# A minibinder for the RNase III domain of rice Dicer homolog 4

The target is an RNase III domain of endoribonuclease Dicer homolog 4 from rice (Oryza sativa subsp. japonica). Dicer enzymes cut double-stranded RNA into small regulatory RNAs.

The site is mostly helical, with aliphatic and tyrosine side chains lying among polar and charged ones. The binder is a 63-residue minibinder with four helices. Every binding verdict here is computed from structures that are themselves predicted, so nothing is measured.

Target sequence: IAGLEELIGYKFKHKGLLLQAFVHPSFSQHSGGCYQRLEFLGDAVLEYVITSYLYSTYPDIKPGQITDLRSLAVGNDSLAYAAVEKSIHKHLIKDSNHLTSAISKFEMYVKLSNSEKDLLEEPACPKALGDIVESCIGAVLLDSG

Starting binder sequence: EAKPFDLERFRRIVERNGGNEFLVEIAAMNLLRLQRSEIFRDIVLDNPISPERLARRRAQRRR

Folding the sequences together gives this model.
Amino acid sequence: IAGLEELIGYKFKHKGLLLQAFVHPSFSQHSGGCYQRLEFLGDAVLEYVITSYLYSTYPDIKPGQITDLRSLAVGNDSLAYAAVEKSIHKHLIKDSNHLTSAISKFEMYVKLSNSEKDLLEEPACPKALGDIVESCIGAVLLDSG
Amino acid sequence: EAKPFDLERFRRIVERNGGNEFLVEIAAMNLLRLQRSEIFRDIVLDNPISPERLARRRAQRRR
């Protein structure tokens, strides 16, 4: 818990929110729920902030083009890269060997150099990695607010 | 040429909307990744509506 707060840069008043933010739906034994509701909240906040930035920064592009740029910037794949770079993926609470293996493969790919990445096919991106970034955002918002 | 990413302006946007440093860090990482993408190049660098591009379309108009 303390190590995870350091990675996030926020010290939770309600540690239960932080725990919930990292519980994958496959881990059915957690009575406090999984990350899905926090993810929903965090997604809305992230989309708003990114939209505001794109709108003000690129006033000459069309709304459809803003949508395309935003989709990439807030896409689950981009968030999964962020999860690995922040090392928060290591704290995902899950009950799936398949998911564990997929995360390991994705982490190895993310840490390759650009030249090494050009030589390899990008592995499937685990959705859970992007989901916990969004749920963490939602959890911080609720705890701080 | 695209504008470089302005972290301080983005931080102000987040702060005005009740955000926090984690949100700033995540969004900045994603926006920097966006700027390196082919989609960004295609939309921002290669297909803006500009006076020069508009002038070229007018010159190419069928007669």
């Amino acid at each position: 818990i303390a190590g995870l707060e350091e990675l996030i840069g926020y010290k939770f008043k309600h540690k239960g929110l932080l725990l919930q933010a990292f519980v994958h739906p496959s881990f059915s034994q957690h009575s406090g729920g999984c990350y899905q509701r926090l993810e929903f909240l965090g997604d809305a906040v992230l989309e708003y902030v990114i939209t505001s930035y794109l709108y003000s920064t690129y006033p000459d592009i069309k709304p459809g083009q803003i949508t395309d740029l935003r989709s990439l910037a807030v896409g689950n794949d981009s968030l999964a890269y962020a999860a690995v770079e922040k090392s928060i993926h290591k704290h995902l609470i899950k009950d799936s060997n398949h998911l564990t293996s997929a995360i390991s493969k994705f982490e190895m790919y993310v840490k390759l150099s650009n030249s090494e990445k050009d030589l390899l096919e990008e592995p499937a991106c685990p959705k859970a990695l992007g989901d916990i970034v969004e749920s963490c955002i939602g959890a911080v918002l609720l705890d701080s607010g | 040429e695209a504008k470089p990413f302005d972290l301080e302006r983005f931080r102000r946007i987040v702060e005005r909307n009740g955000g926090n440093e984690f949100l700033v860090e995540i969004a900045a990482m994603n926006l920097l990744r966006l700027q390196r993408s082919e989609i960004f190049r295609d939309i921002v660098l290669d297909n803006p509506i500009s006076p020069e591009r508009l002038a070229r379309r007018r010159a190419q108009r069928r007669r």

The designs form a ranked series of variants. Each is made from, and compared with, the best one so far, called the reference. Swaps always refer to the binder.

## Helix 2 and the C-terminal end

The model's verdict on Gln35Tyr is unaltered binding to the target. In helix 2, the binder's Gln35 only grazes target Tyr58, whereas the longer tyrosine forms a hydrogen bond with it. A new hydrogen bond need not be a net gain, since both partners give up bonds to water, and that may be the case here. The starting design remains the reference.

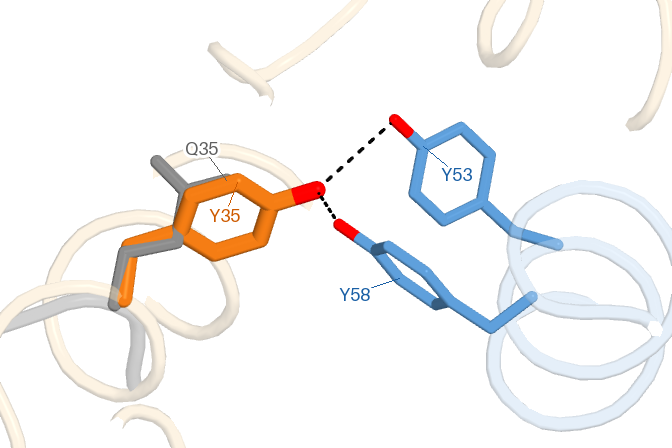
Gln35Tyr beside target Tyr53 and Tyr58, with the old side chain in gray, the new one in orange and the target's residues in blue. Throughout, dashed lines are the polar contacts of just the one model drawn; the text follows the consensus of the predictions, so the two can differ.

The Arg57Ile variant is predicted to be a better binder than the reference. Arg57, in the binder's helix 4, has no lasting contact with the target, but isoleucine settles against target Leu72. A branched aliphatic side chain suits a leucine neighbour, and covering this nonpolar surface probably helps. Binder Phe10 and Ile13 also pick up contacts with target Ile50 and Val49, respectively. The swap is carried forward.

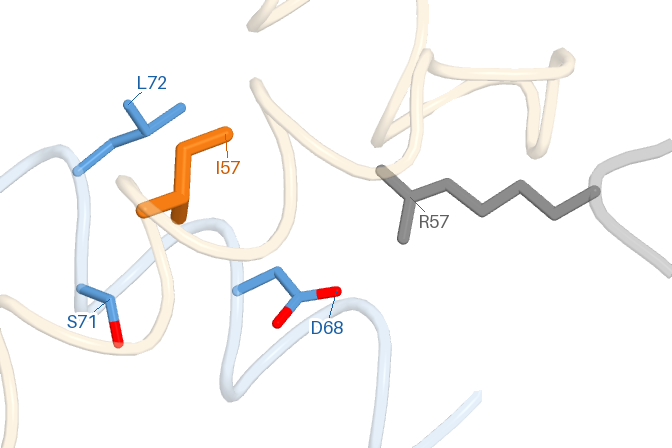
Arg57Ile near target Asp68, Ser71 and Leu72, with the old binder laid onto the new pose.

The modelled grip of the Arg61Lys variant neither tightens nor loosens. In the binder's tail, Arg61 rests against target Ser71, close to the like charge of target Arg70. Lysine instead lies against target Gly75 and forms salt bridges with target Asp43 and Glu134. The charges look better matched, so the contacts do not explain the tie. The reference keeps its arginine.

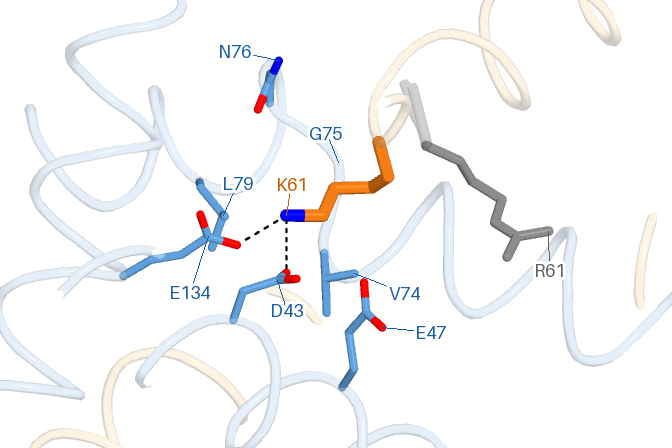
Arg61Lys among target residues including Asp43, Gly75 and Glu134.

## The N-terminal loop and helix 1

If Asp6Arg is introduced, the predicted result is impaired binding. The backbone of Asp6, in the binder's opening loop, hydrogen-bonds to target Tyr53, while arginine hardly meets that residue. Nearby, binder Arg9 loses its hydrogen bonds to target Ser56 and Thr57. Aspartate often stabilizes the start of a helix, and replacing it with a positive charge close to Arg9 may unsettle this segment. The swap is dropped.

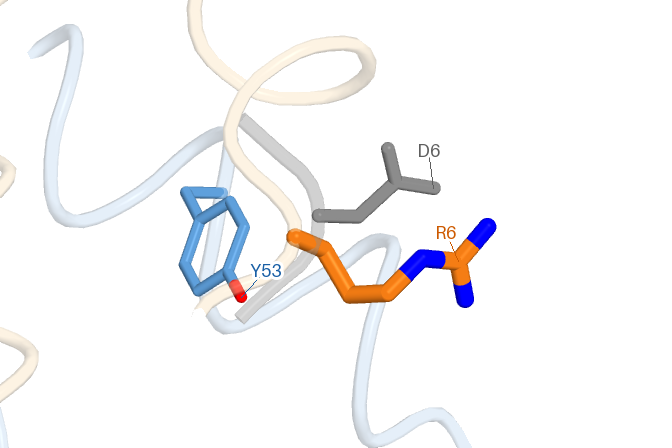
Close-up of Asp6Arg with target Tyr53.

With Lys3Leu, binding to the target drops, according to the model. Lys3, in the same binder loop, donates a hydrogen bond to the backbone of target Thr57. A leucine side chain cannot do this and only brushes target Tyr58. Binder Arg9 again loses its bonds to target Ser56 and Thr57, which suggests that the polar links in this area are worth more than the packing gained elsewhere. Lysine stays.

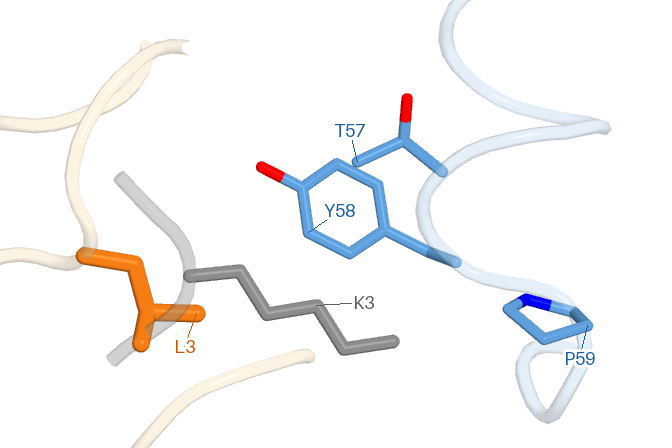
Lys3Leu alongside target Thr57, Tyr58 and Pro59.

For Phe10Leu, the model reports improved binding. Phe10, in the binder's helix 1, lies against target Val49, Ile50 and Tyr53, and leucine keeps only the Tyr53 contact. Binder Arg9 now leans on target Ser56 and bonds to its backbone instead of its side chain. The smaller residue may let the helix sit more comfortably, though the contacts offer no clear explanation. This design becomes the reference.

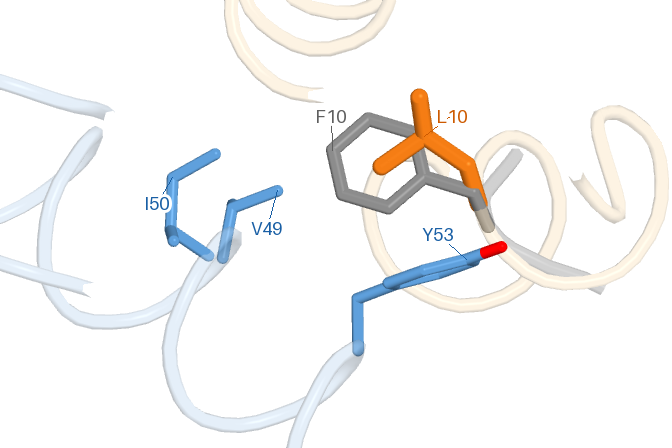
Phe10Leu shown with target Val49, Ile50 and Tyr53.

The Glu1Gln variant is expected to bind the target better than the reference. The swap removes a negative charge from the binder's first residue, but neither side chain has a steady partner on the target. The contacts do not account for the gain. Glutamine is carried forward.

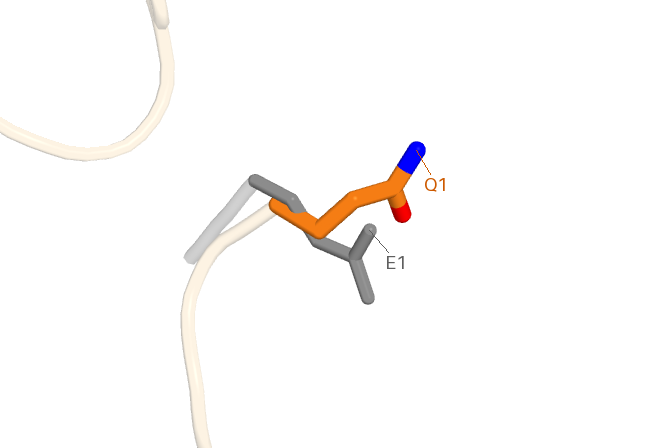
Close-up of Glu1Gln, with no target residue near enough to be drawn.

## Helix 2, its preceding loop and helix 3

The predicted grip of the Asn30Tyr variant loosens. Asn30, in the binder's helix 2, hydrogen-bonds to the backbone of target Ala73 and sits against target Ser78. Tyrosine touches both and reaches target Leu79 as well, but the hydrogen bond is gone. Binder Ile26, Met29 and Leu34 also lose contacts, so the ring probably disturbs the seating of the helix. Asparagine is retained.

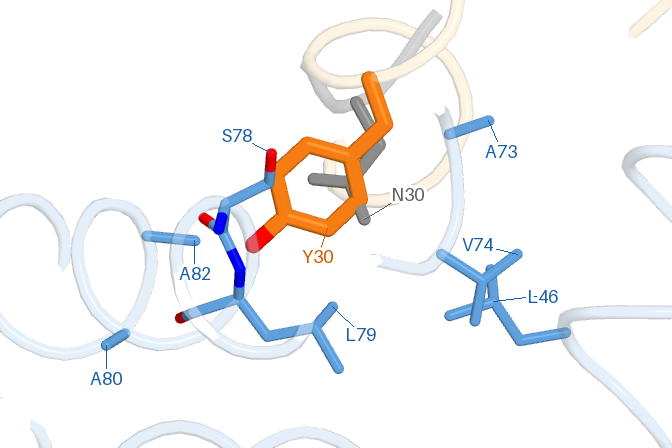
Asn30Tyr among target residues including Ala73, Ser78 and Leu79.

If Met29Val/Ile43Phe is introduced, the computed verdict is weaker binding. Binder Met29, in helix 2, stretches across target Ala82, Glu85 and Lys86, whereas the shorter valine scarcely reaches Glu85. In helix 3, phenylalanine at position 43 keeps the isoleucine's contacts with target Gln65 and Leu69 and adds target Asp68. Losing the methionine's reach is a plausible cause, but this design cannot separate the two swaps. Neither is kept.

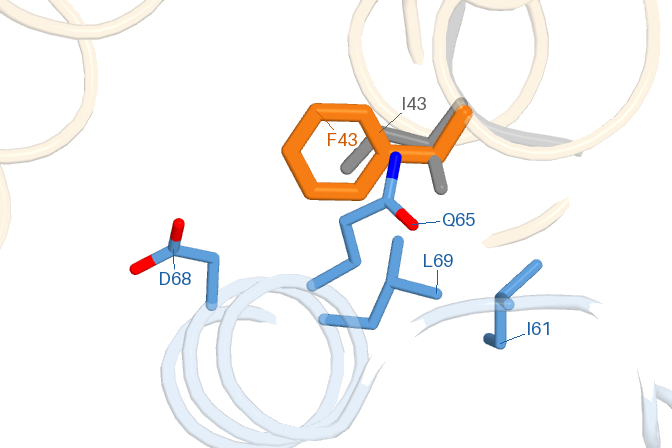
Ile43Phe beside target Ile61, Gln65, Asp68 and Leu69.

With Gly19Met, modelled binding falls. Gly19 lies in the binder loop between helices 1 and 2 and makes no regular contact, and methionine adds only a glancing one with target Leu141. That does not explain the loss. Glycine allows backbone angles that other residues find costly, and the turn may depend on them. The reference is unchanged.

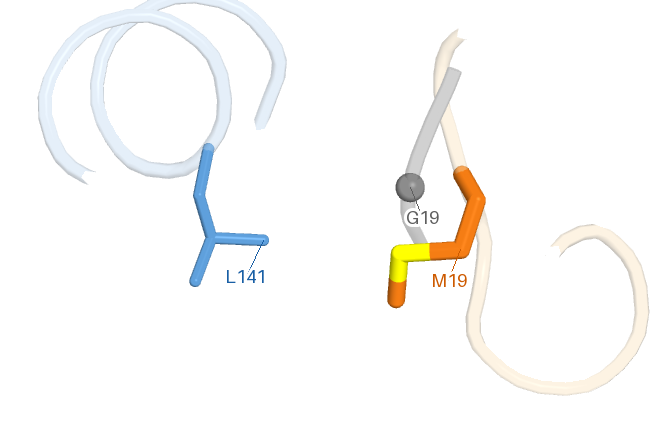
Close-up of Gly19Met with target Leu141.

The prediction for Phe22Leu is unaltered binding. Phe22, early in the binder's helix 2, nestles against target Ile8, Lys86, Cys136 and Ile137. Leucine gives up Lys86 but still covers the nonpolar residues, so this patch appears to accept either an aromatic or an aliphatic side chain. The reference keeps phenylalanine.

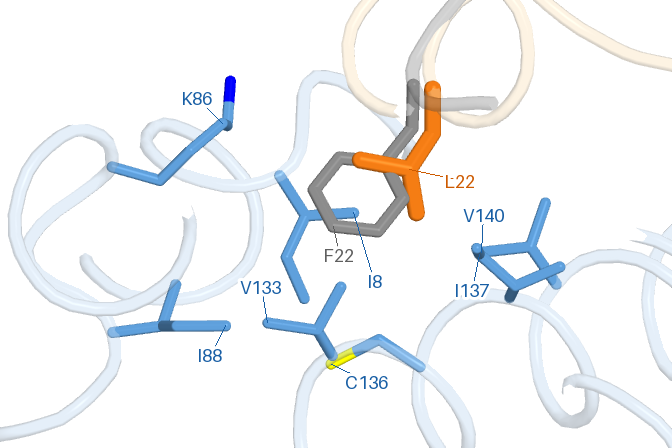
Phe22Leu among target residues including Ile8, Lys86, Cys136 and Ile137.

The Asn20Trp variant is predicted to be a worse binder than the reference. Asn20, in the binder loop before helix 2, only skims target Tyr10 and Val140. Tryptophan hydrogen-bonds to the backbone of target Ile8 and covers target Ile137 and Val140. However, binder Phe22 loses target Cys136 and Ile137, and binder Ile26 also loses Ile137. The large ring seems to compete with helix 2 for the same surface, and the swap is dropped.

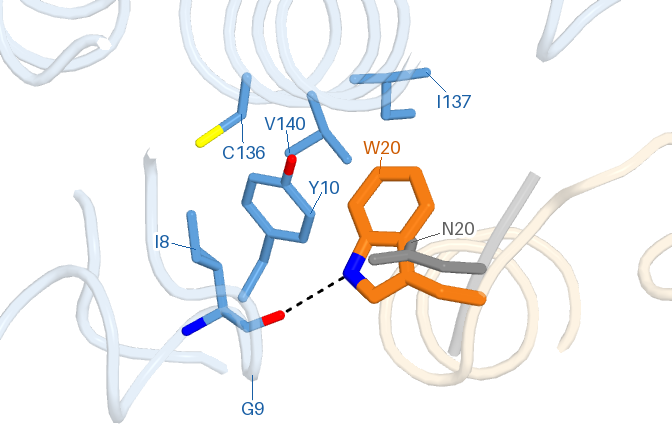
Asn20Trp with nearby target residues, including Ile8, Tyr10, Ile137 and Val140.

The grip of the Met29Asp variant loosens in the model. The binder methionine's contacts with target Ala82, Glu85 and Lys86 give way to a short, negative side chain close to the like charge of Glu85. Repulsion and lost packing probably both contribute. Together with the earlier valine design, this suggests that position 29 benefits from a long, uncharged side chain. Methionine stays.

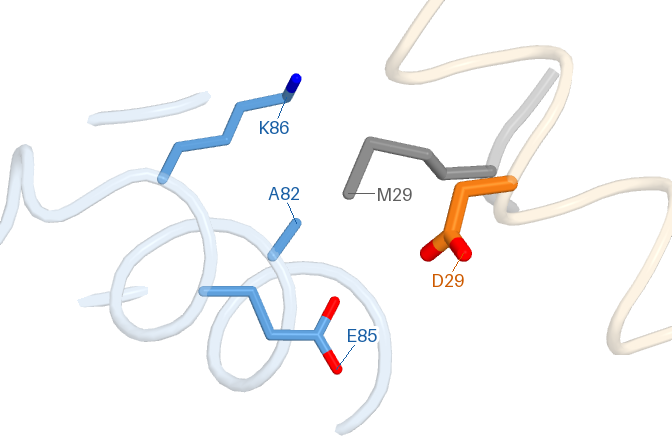
Met29Asp alongside target Ala82, Glu85 and Lys86.

If Ile39Asp is introduced, binding is expected to improve. Ile39, in the binder's helix 3, rests on target Leu72, which aspartate hardly contacts. Elsewhere, binder Lys3 regains its bond to the backbone of target Thr57, and binder Leu23 and Ile26 meet target Val45 and Leu46, respectively. The same gains appear with Phe22Leu without any benefit, so the cause remains unclear. This design becomes the reference.

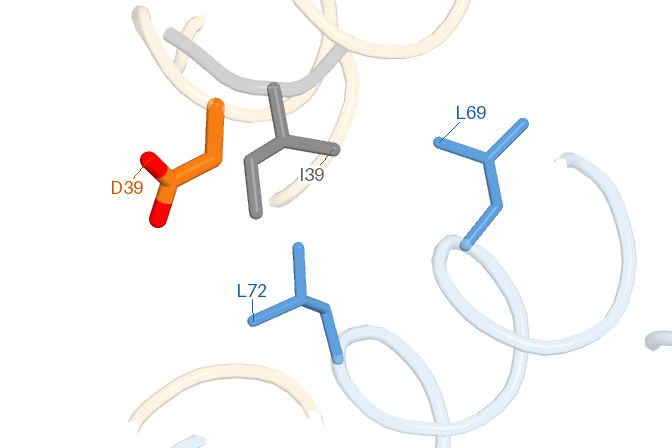
Ile39Asp shown with target Leu69 and Leu72.

With Asn30His, predicted binding drops sharply. In the current reference, binder Asn30 hydrogen-bonds to both target Ser78 and the backbone of target Ala73. Histidine keeps the Ser78 bond and reaches target Leu79, but loses the Ala73 bond. Binder Gln60 also loses its bonds to the backbone of target Asn76 and Asp77. Both rings tried at position 30 give up the Ala73 bond, which points to a need for the size and geometry of asparagine. The swap is dropped.

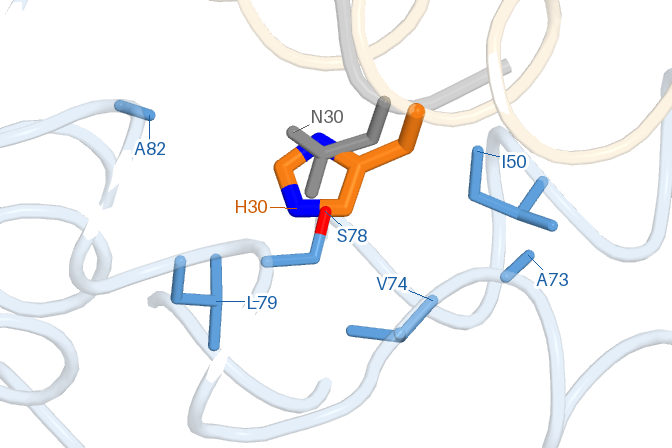
Asn30His with nearby target residues, including Ala73, Ser78 and Leu79.

## The N-terminus and the far end of helix 1

For Ala2Ile/Asn17Val, the model indicates improved binding. Binder Ala2 has no stable contact, and isoleucine there lightly touches target Tyr58. Next to it, binder Lys3 gains packing against target Thr57 and a backbone hydrogen bond to Tyr58. At position 17, asparagine and valine both lie against target Tyr48, though valine offers the ring a less polar surface. Either swap could be responsible, and both are carried forward.

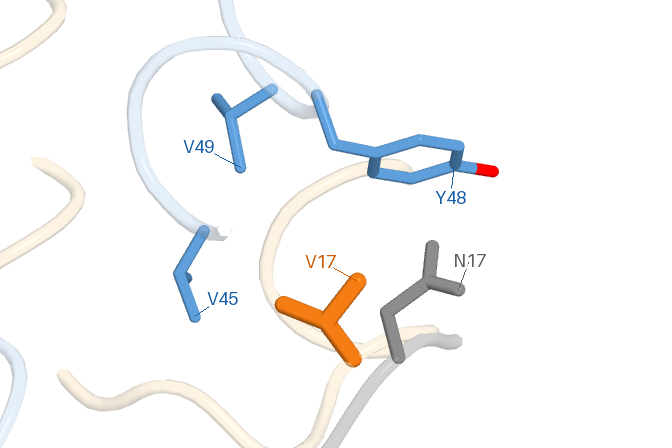
Asn17Val beside target Val45, Tyr48 and Val49.

## The whole interface

The best design of the series carries Glu1Gln/Ala2Ile/Phe10Leu/Asn17Val/Ile39Asp/Arg57Ile. It is predicted to bind far better than the starting design, and its interface is modelled with confidence.

Final binder sequence: QIKPFDLERLRRIVERVGGNEFLVEIAAMNLLRLQRSEDFRDIVLDNPISPERLARIRAQRRR

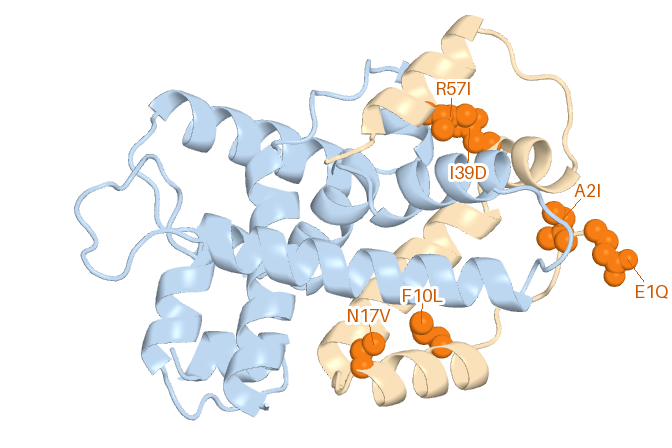
The whole final complex, with the target in pale blue, the binder in pale orange and the side chains that differ from the start as orange spheres.

## What this target wants from a binder

The predictions favor broad nonpolar coverage of the target's helices. Binder Phe5, Leu10, Ile13, Val14 and Val17 cover the face bearing target Tyr48, Val49 and Tyr53. In helix 2, binder Phe22, Leu23 and Ile26 cover the area around target Val133 and Ile137, with leucine serving equally well at position 22. Binder Leu34, Phe40, Ile43, Val44 and Ile57 gather around target Leu69 and Leu72. Leucine is preferred to phenylalanine at position 10, and isoleucine to arginine at 57.

They also favor specific side chains in helix 2: asparagine at 30, bonded to the backbone of target Ala73, and a long, uncharged residue such as methionine at 29. Binder Lys3, Asp6 and Arg9 are best kept for their hydrogen bonds around target Tyr53 and Thr57. In the final model, binder Arg62 and Arg63 pair with the acidic patch around target Glu39, although no swap tests them. Glutamine at binder position 1 and aspartate at 39 are favored for reasons the contacts do not reveal.

The predictions argue against rings at binder position 30, a negative charge at 29, bulky residues at 19 or 20, and swaps that disturb the polar links of the opening loop. Added contacts at one position are a poor guide on their own, because they can come at the expense of contacts the rest of the binder already makes.